# Designing a minibinder against a clostridial Impact N-terminal domain-containing protein

An exposed β-strand surrounded by charged side chains is an awkward surface to bind. Its backbone hydrogen bonds demand precise geometry, and a partner must compete with water for the nearby lysines, arginines and aspartates. This was the problem posed by a site on the Impact N-terminal domain-containing protein from Clostridia. All structures and binding outcomes here were computed, not measured.

Target sequence: MTDQYKTVRQEGRFELSDRGSRFIGLCRPIKTEEDALRLISDARVLYPEARHYVYAWRSNYLTKLQRFTDDGEPKGTAGRQVLDALVSQSIDRAAIVVVRYFGGVLLGTGGLTRAYSRSARGAVEAAIPIQFIRCESFLLETDYAVYHQLEGRLETAKFYLESPEYGASVRQIVGATSDRVDALTALIMDVSAGTALLRPEGERWIETRLEQEAADSDV

Starting minibinder, 89 residues: MTAEEIVEKLMKKLEKKDIYIASVSGNTLKVDTPSLDGKYHIAFGVELEDGEAKLNDDYFSEEEKEEIEKILKENYEDFLEIIEIVNNQ

Computed backbone of the complex, before any changes:
Amino acid sequence: MTDQYKTVRQEGRFELSDRGSRFIGLCRPIKTEEDALRLISDARVLYPEARHYVYAWRSNYLTKLQRFTDDGEPKGTAGRQVLDALVSQSIDRAAIVVVRYFGGVLLGTGGLTRAYSRSARGAVEAAIPIQFIRCESFLLETDYAVYHQLEGRLETAKFYLESPEYGASVRQIVGATSDRVDALTALIMDVSAGTALLRPEGERWIETRLEQEAADSDV
Amino acid sequence: MTAEEIVEKLMKKLEKKDIYIASVSGNTLKVDTPSLDGKYHIAFGVELEDGEAKLNDDYFSEEEKEEIEKILKENYEDFLEIIEIVNNQ
């Protein structure tokens, strides 16, 4: 079901050190492979001459894809762990690069696995996981008296609302998830006694806060 | 041969086909394989139950899904043997 997806709001950075090796994770929202490659290129400029630039991404833009590379680390220790930082939280449209400067002490495969996982997960957390929900949107047009009666009710019911435009009438984009469209239209028609105009404006993807951190970790 | 040696032999057999077992947990294998263009790896999880192999997600193109299904069908017995050995340890 594609009525919602999780992603990250912004670039996040997390750094750790483990027995002299330094791991720097960067996580960024993306739409395309080009966006992921740009993150990697930026990481090479920002953190030059590192031993490894391990990266992964996951995206449902146009088609669903997930990818990783190890960039010279032992298989199973790096790229898969970086990808799993996205997969485990169902985060989409994001890329991670973990930059490693070798510190002279060999980490065992378990140590590398944990370091890459922690660095990637820290970068994801710093990038601020968010959720988008698909809404159907409508242009509401109504007089000022009706709008005054609607405004608080629309907000209290937590429908999607853009800022109104005030002219000869009030015009506002409003919206709801598919399962709440009938409730939205019924409220508007009831309050306006049928005088409000409501014109479909297509779908919008609306950012919402994540409500399920504990529930996701429990399962 | 020990159980560990049998699993290692099976994993090496699969690695000759560019199929890498990243982990085993219960009836689930995490598998990595080269992307179709060879530039990256893709990762999938598969659950083996009742003679069937079921993917854990659908983050793949239709062409990749066809290749993954071929991998699952052609290597089902090796995947099952790995799971059975690991679960009995």
């Amino acid at each position: 079901m594609t009525d919602q997806y999780k992603t990250v709001r912004q670039e996040g950075r997390f750094e750790l050190s483990d027995r002299g090796s330094r791991f720097i994770g960067l996580c960024r929202p993306i739409k395309t492979e080009e966006d992921a490659l740009r993150l990697i290129s930026d990481a090479r400029v920002l953190y030059p001459e590192a031993r490894h630039y391990v990266y992964a991404w996951r995206s449902n833009y146009l088609t669903k894809l997930q990818r990783f590379t190890d960039d010279g680390e032992p298989k199973g220790t790096a790229g898969r762990q970086v990808l799993d930082a996205l997969v485990s939280q169902s985060i989409d449209r994001a890329a991670i690069v973990v930059v490693r400067y070798f510190g002279g002490v060999l980490l065992g495969t378990g140590g590398l696995t944990r370091a890459y996982s922690r660095s990637a997960r820290g970068a994801v957390e710093a990038a601020i996981p968010i959720q988008f929900i698909r809404c159907e949107s409508f242009l509401l047009e109504t007089d000022y008296a009706v709008y005054h009666q609607l405004e608080g009710r629309l907000e209290t019911a937590k429908f999607y609302l853009e800022s109104p435009e005030y002219g000869a009438s009030v015009r506002q984009i409003v919206g709801a998830t598919s399962d709440r469209v009938d409730a939205l239209t019924a409220l508007i028609m009831d309050v306006s006694a049928g005088t409000a105009l409501l014109r479909p404006e297509g779908e919008r993807w609306i950012e919402t806060r994540l409500e399920q951190e504990a529930a996701d970790s429990d399962v | 041969m020990t159980a560990e040696e049998i699993v290692e032999k099976l994993m090496k057999k699969l690695e000759k086909k560019d199929i890498y077992i990243a982990s085993v947990s219960g009836n689930t294998l995490k598998v990595d394989t080269p992307s179709l263009d060879g530039k990256y790896h893709i990762a999938f999880g598969v659950e083996l139950e009742d003679g069937e192999a079921k993917l854990n997600d659908d983050y793949f193109s239709e062409e990749e899904k066809e290749e993954i299904e071929k991998i699952l069908k052609e290597n089902y017995e090796d995947f099952l043997e790995i799971i059975e050995i690991v679960n009995n340890q």

In the starting model, the binder's third strand lay along the target strand carrying Gln66, Arg67 and Phe68, with binder loops reaching to either side. Each variant was made from the current lead, the best binder up to that point.

1. His41→Glu and Ala43→Gly changed the binder's third strand. Both original residues rested against target Phe68; His41 also paired with its backbone, while the Ala43 backbone hydrogen-bonded to target Gln66. In this mutant, predicted binding was greatly enhanced, and it became the current lead. Glu41 kept the histidine's contacts and added a salt bridge to target Lys75. Gly43 kept its hydrogen bond but left Phe68, and binder Phe60 settled against target Gln66. The new charge pair and a less crowded strand may both have helped.

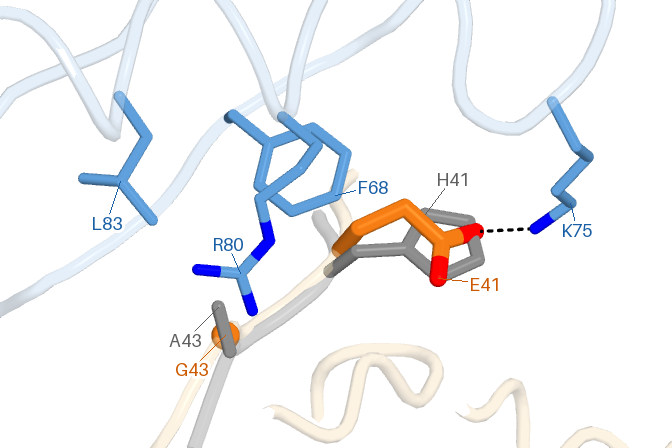
His41→Glu and Ala43→Gly, with old side chains in gray, new ones in orange, and target Phe68, Lys75, Arg80 and Leu83 in blue. Dashes in these pictures mark polar contacts in a single prediction; only those that persist from model to model count as bonds in the text.

2. Met11→Lys altered a first-helix residue with no steady target contact, and Tyr40→Gly removed a loop ring that lay against target Tyr55, Trp57 and Arg67. Our calculations indicated that the pair favored complex formation, and both were carried forward. Gly40 only grazed the target, but binder Asp37 gained a salt bridge to target Arg67, while binder Glu41 came near the like charge of target Asp70. A more flexible loop may have let the aspartate reach its partner, although neither substitution was tested alone.

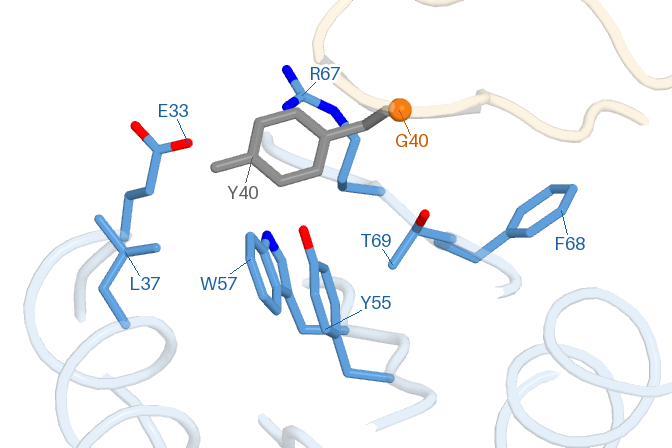
Tyr40→Gly near target Tyr55, Trp57, Arg67 and Phe68.

3. Ile42→Leu changed a third-strand residue that brushed target Gln66 and Phe68, and Phe60→Leu a loop residue resting on that glutamine. Scoring suggested essentially unchanged binding, so the current lead stayed. Both leucines contacted Gln66 and binder Asp57 hydrogen-bonded to it, but binder Asp58 lost its salt bridge to target Lys64. Gains and losses may have canceled.

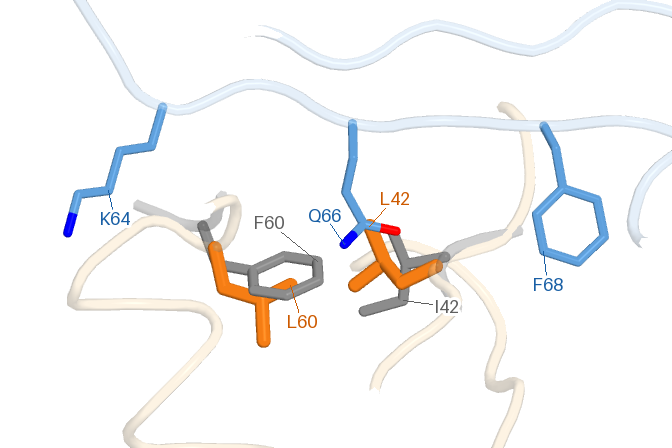
Ile42→Leu and Phe60→Leu with target Lys64, Gln66 and Phe68.

4. Asp32→Asn neutralized a second-strand residue that touched target Phe68 and formed a salt bridge with target Arg80. Ser35→His enlarged a loop residue lying against target Arg67. Predicted binding was sharply diminished, and the variant could not be placed reliably on the target. Asparagine keeps aspartate's shape without its charge, making the lost ion pair a plausible cause, though the histidine may also have crowded the loop.

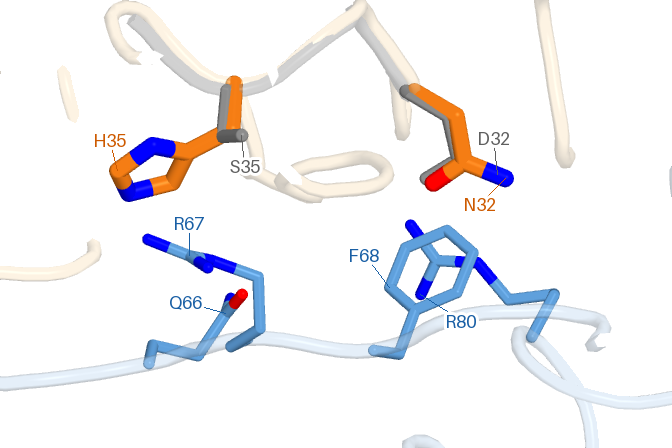
Asp32→Asn and Ser35→His, overlaid on the current lead's pose, with target Arg67, Phe68 and Arg80.

5. Tyr20→Asp replaced a first-strand ring resting on target Lys75. Asp58→Tyr replaced a loop residue that formed a salt bridge with target Lys64 and a backbone hydrogen bond to target Asn60. The calculations indicated that these substitutions strongly disfavored complex formation. No dependable binding geometry emerged, perhaps because one lysine lost its aromatic neighbor and the other its countercharge.

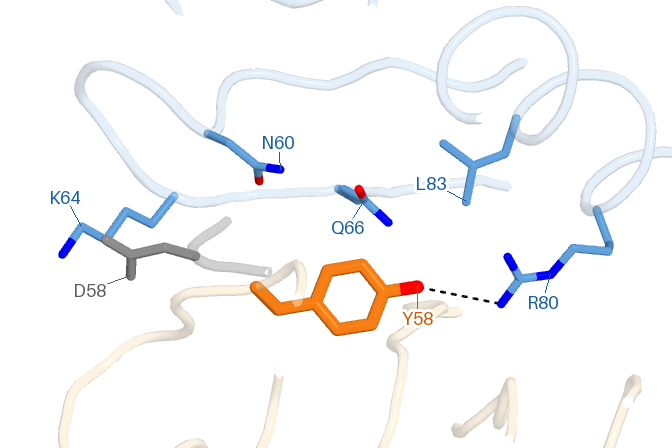
Asp58→Tyr with target Asn60, Lys64 and Gln66.

6. Lys30→Arg changed a second-strand residue paired with target Asp84 and close to target Arg80. Glu41→Ser shortened the residue that contacted target Phe68 and Lys75. Scoring suggested much poorer binding, with no trustworthy arrangement of the complex. Serine cannot form the Lys75 salt bridge, and a bulkier cation may have fitted badly beside Arg80.

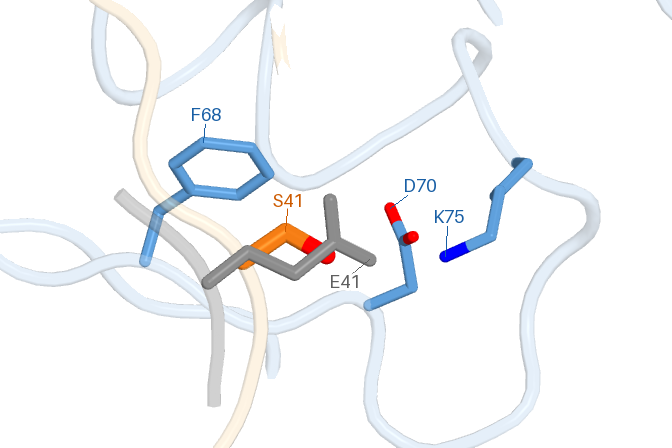
Glu41→Ser, superimposed on the current lead's pose, with target Phe68, Asp70 and Lys75.

7. Tyr20→Phe removed the hydroxyl from the ring on target Lys75, and Lys30→Leu removed the charge paired with target Asp84. Modelled binding was greatly diminished, and the binder's position became uncertain. Leucine should have eased repulsion from target Arg80, so the lost salt bridge or hydroxyl may have mattered more.

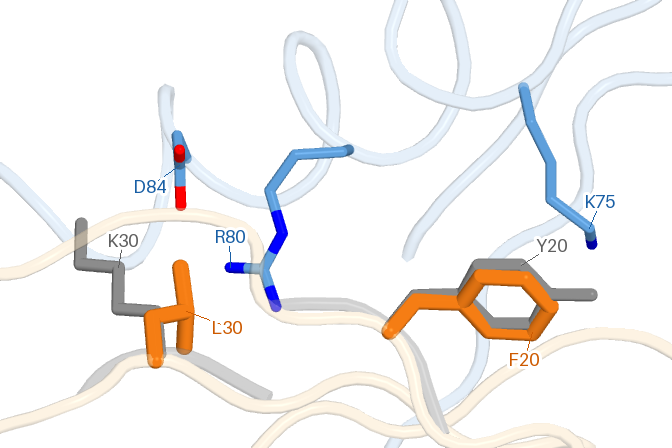
Tyr20→Phe and Lys30→Leu, overlaid on the current lead's pose, with target Lys75, Arg80 and Asp84.

8. Val31→Gln altered a second-strand residue that only skimmed target Arg80, while Asp58→Trp replaced the acidic partner of target Lys64. Our calculations indicated that the pair heavily disfavored association, leaving no reliable contacts to inspect. Trading a salt bridge for a large ring was a likely cost, and losing valine, which suits β-strands, may have added another.

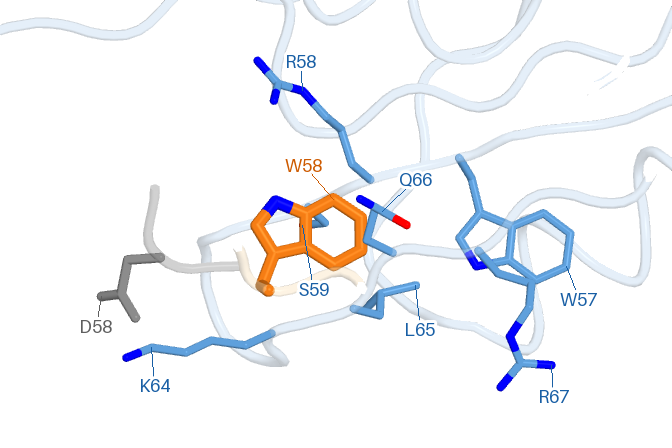
Asp58→Trp, placed in the current lead's pose, with target Arg58, Lys64 and Gln66.

9. Lys39→Trp and Gly40→Tyr put aromatic rings at adjacent loop positions, both previously in light contact with target Arg67. Scoring suggested far poorer binding, and no convincing complex formed. An earlier lead had accommodated Tyr40, so the tryptophan, or the two rings together, may have disrupted the loop.

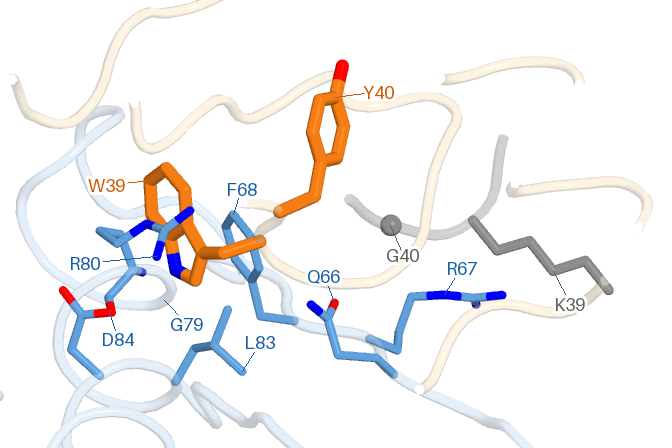
Lys39→Trp and Gly40→Tyr, overlaid on the current lead's pose, with target Gln66, Arg67, Phe68 and Arg80.

10. Ser35→Ala trimmed the loop residue on target Arg67. Tyr59→Trp enlarged a loop residue that nestled among target Arg58, Ser59, Asn60 and Asp92 and paired with the backbone of target Leu65. Predicted binding fell steeply. Ala35 kept its contact, and Trp59 retained its neighbors and reached target Lys64, but the Leu65 hydrogen bond disappeared, as did the one from binder Asp58 to target Asn60. The larger ring may have pushed the loop's backbone out of position.

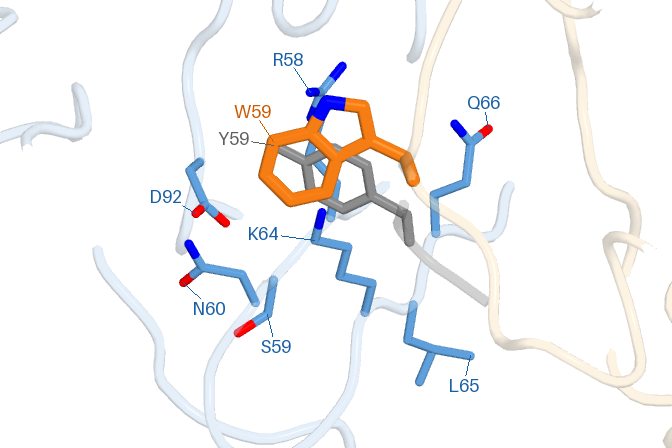
Tyr59→Trp among target Arg58, Ser59, Asn60, Leu65 and Asp92.

11. Val31→Asp and Asp32→Trp moved the second strand's acid back by one position. The valine had grazed target Arg80, while the aspartate had paired with it and touched target Phe68. The calculations indicated that this strongly disfavored complex formation and gave no dependable placement. Adjacent strand side chains point in opposite directions, so Asp31 probably could not stand in for Asp32.

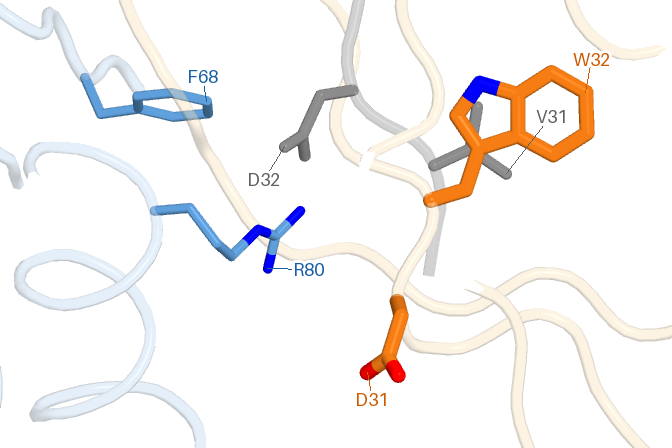
Val31→Asp and Asp32→Trp, superimposed on the current lead's pose, with target Phe68 and Arg80.

12. Ile42→Arg added charge at a strand position that brushed target Gln66 and Phe68, and Asp58→Glu lengthened the acid contacting target Asn60 and Lys64. Scoring suggested poorer binding. Arg42 remained marginal, while Glu58 lost both the salt bridge and the backbone hydrogen bond, and binder Ser35 left target Arg67. Side-chain length may therefore matter at position 58 as well as charge.

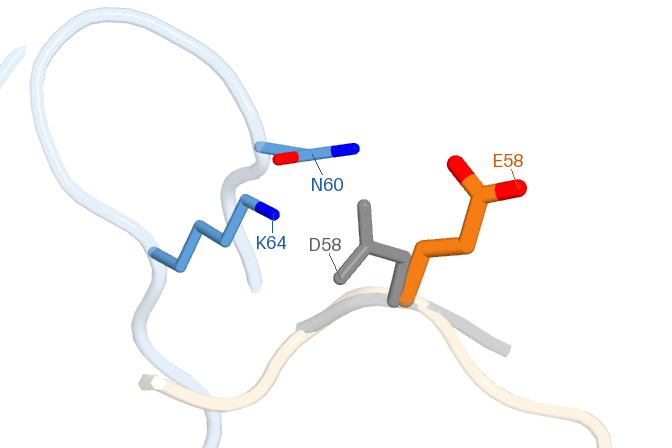
Asp58→Glu beside target Asn60 and Lys64.

13. Tyr20→Val removed the ring on target Lys75, and Asp32→Glu extended the acid paired with target Arg80. Computed binding was greatly diminished, with no credible docking geometry. Valine may have been too short to cover the lysine, or glutamate too long to preserve the ion pair.

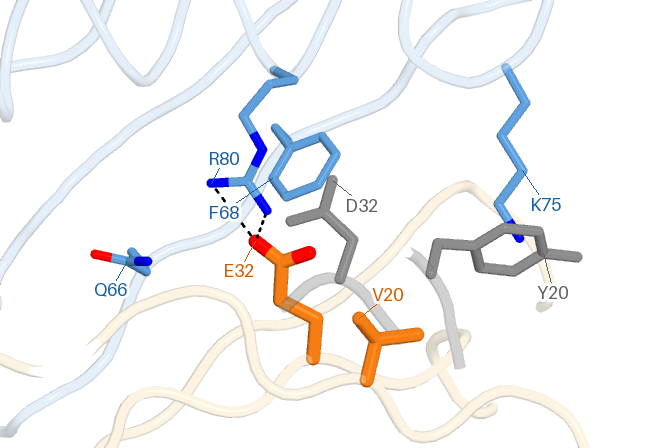
Tyr20→Val and Asp32→Glu with target Phe68, Lys75 and Arg80.

14. Asp32→Asn neutralized the partner of target Arg80, while Phe44→Glu placed an acid at a third-strand position that lightly touched the same arginine. Our calculations indicated that association was strongly disfavored, and the complex was left undefined. The new acid apparently did not compensate, and losing the phenylalanine may also have weakened the binder's fold.

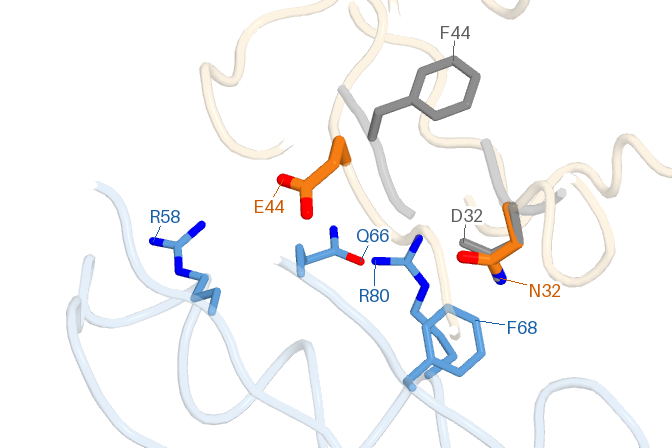
Asp32→Asn and Phe44→Glu, overlaid on the current lead's pose, with target Gln66, Phe68 and Arg80.

15. Ala22→Tyr enlarged a first-strand residue lying against target Arg80, and Tyr59→His shrank the ring beside target Arg58 and Asp92. Scoring suggested much weaker binding, without a reliable bound structure. Crowding at Arg80 or reduced packing from the histidine could have been responsible.

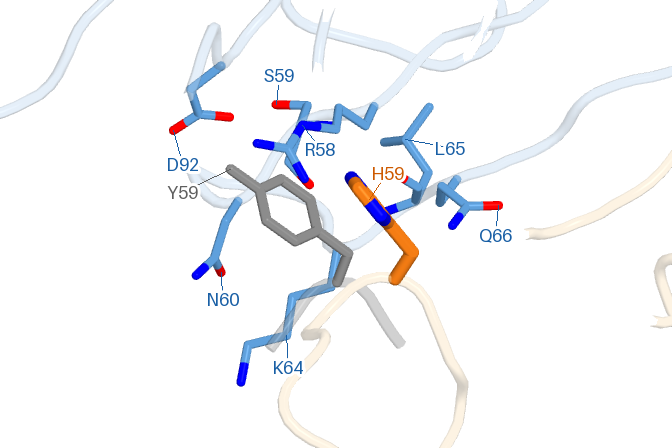
Tyr59→His, placed in the current lead's pose, with target Arg58, Asn60, Leu65 and Asp92.

16. Gly43→Thr added a branched side chain where the binder's backbone bonded to target Gln66, and Tyr59→Thr removed the ring spanning target Arg58, Ser59, Asn60 and Asp92. Predicted binding was severely diminished, and the binder had no well-defined position. Threonine may have been too bulky for the strand and too small for the loop site.

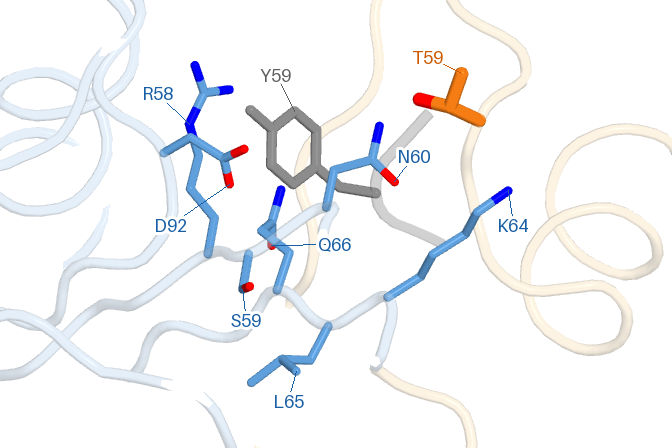
Tyr59→Thr, superimposed on the current lead's pose, with target Arg58, Ser59, Asn60 and Asp92.

The best design overall was variant 2, carrying Met11→Lys, Tyr40→Gly, His41→Glu and Ala43→Gly. It was predicted to bind far better than the starting design, with a confidently modelled interface.

Final sequence: MTAEEIVEKLKKKLEKKDIYIASVSGNTLKVDTPSLDGKGEIGFGVELEDGEAKLNDDYFSEEEKEEIEKILKENYEDFLEIIEIVNNQ

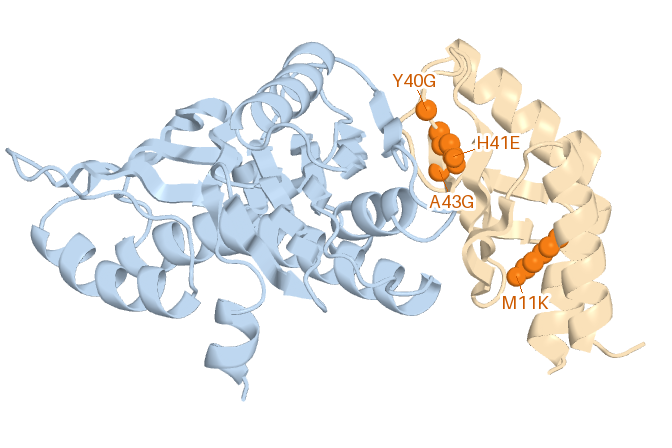
The final complex, with the target in pale blue, the binder in pale orange, and side chains that differ from the start as orange spheres.

For this target, the predictions favored a binder strand whose backbone bonded to target Gln66 and Phe68, with glutamate at position 41 and glycines at 40 and 43. Complementary charges surrounded it: binder Asp32, Asp37, Glu41 and Asp58 met target Arg80, Arg67, Lys75 and Lys64, respectively, and binder Lys30 met target Asp84. Binder tyrosines at 20 and 59 supplied packing, the latter also pairing with the backbone of target Leu65.

The predictions disfavored variants that neutralized or lengthened the aspartates at 32 and 58, replaced either tyrosine or Lys30, or filled positions 39 and 40 with aromatic rings. Because substitutions came in pairs, these individual preferences remain inferences. Together they pointed to close backbone pairing, supported by side chains matched to the target in both charge and reach.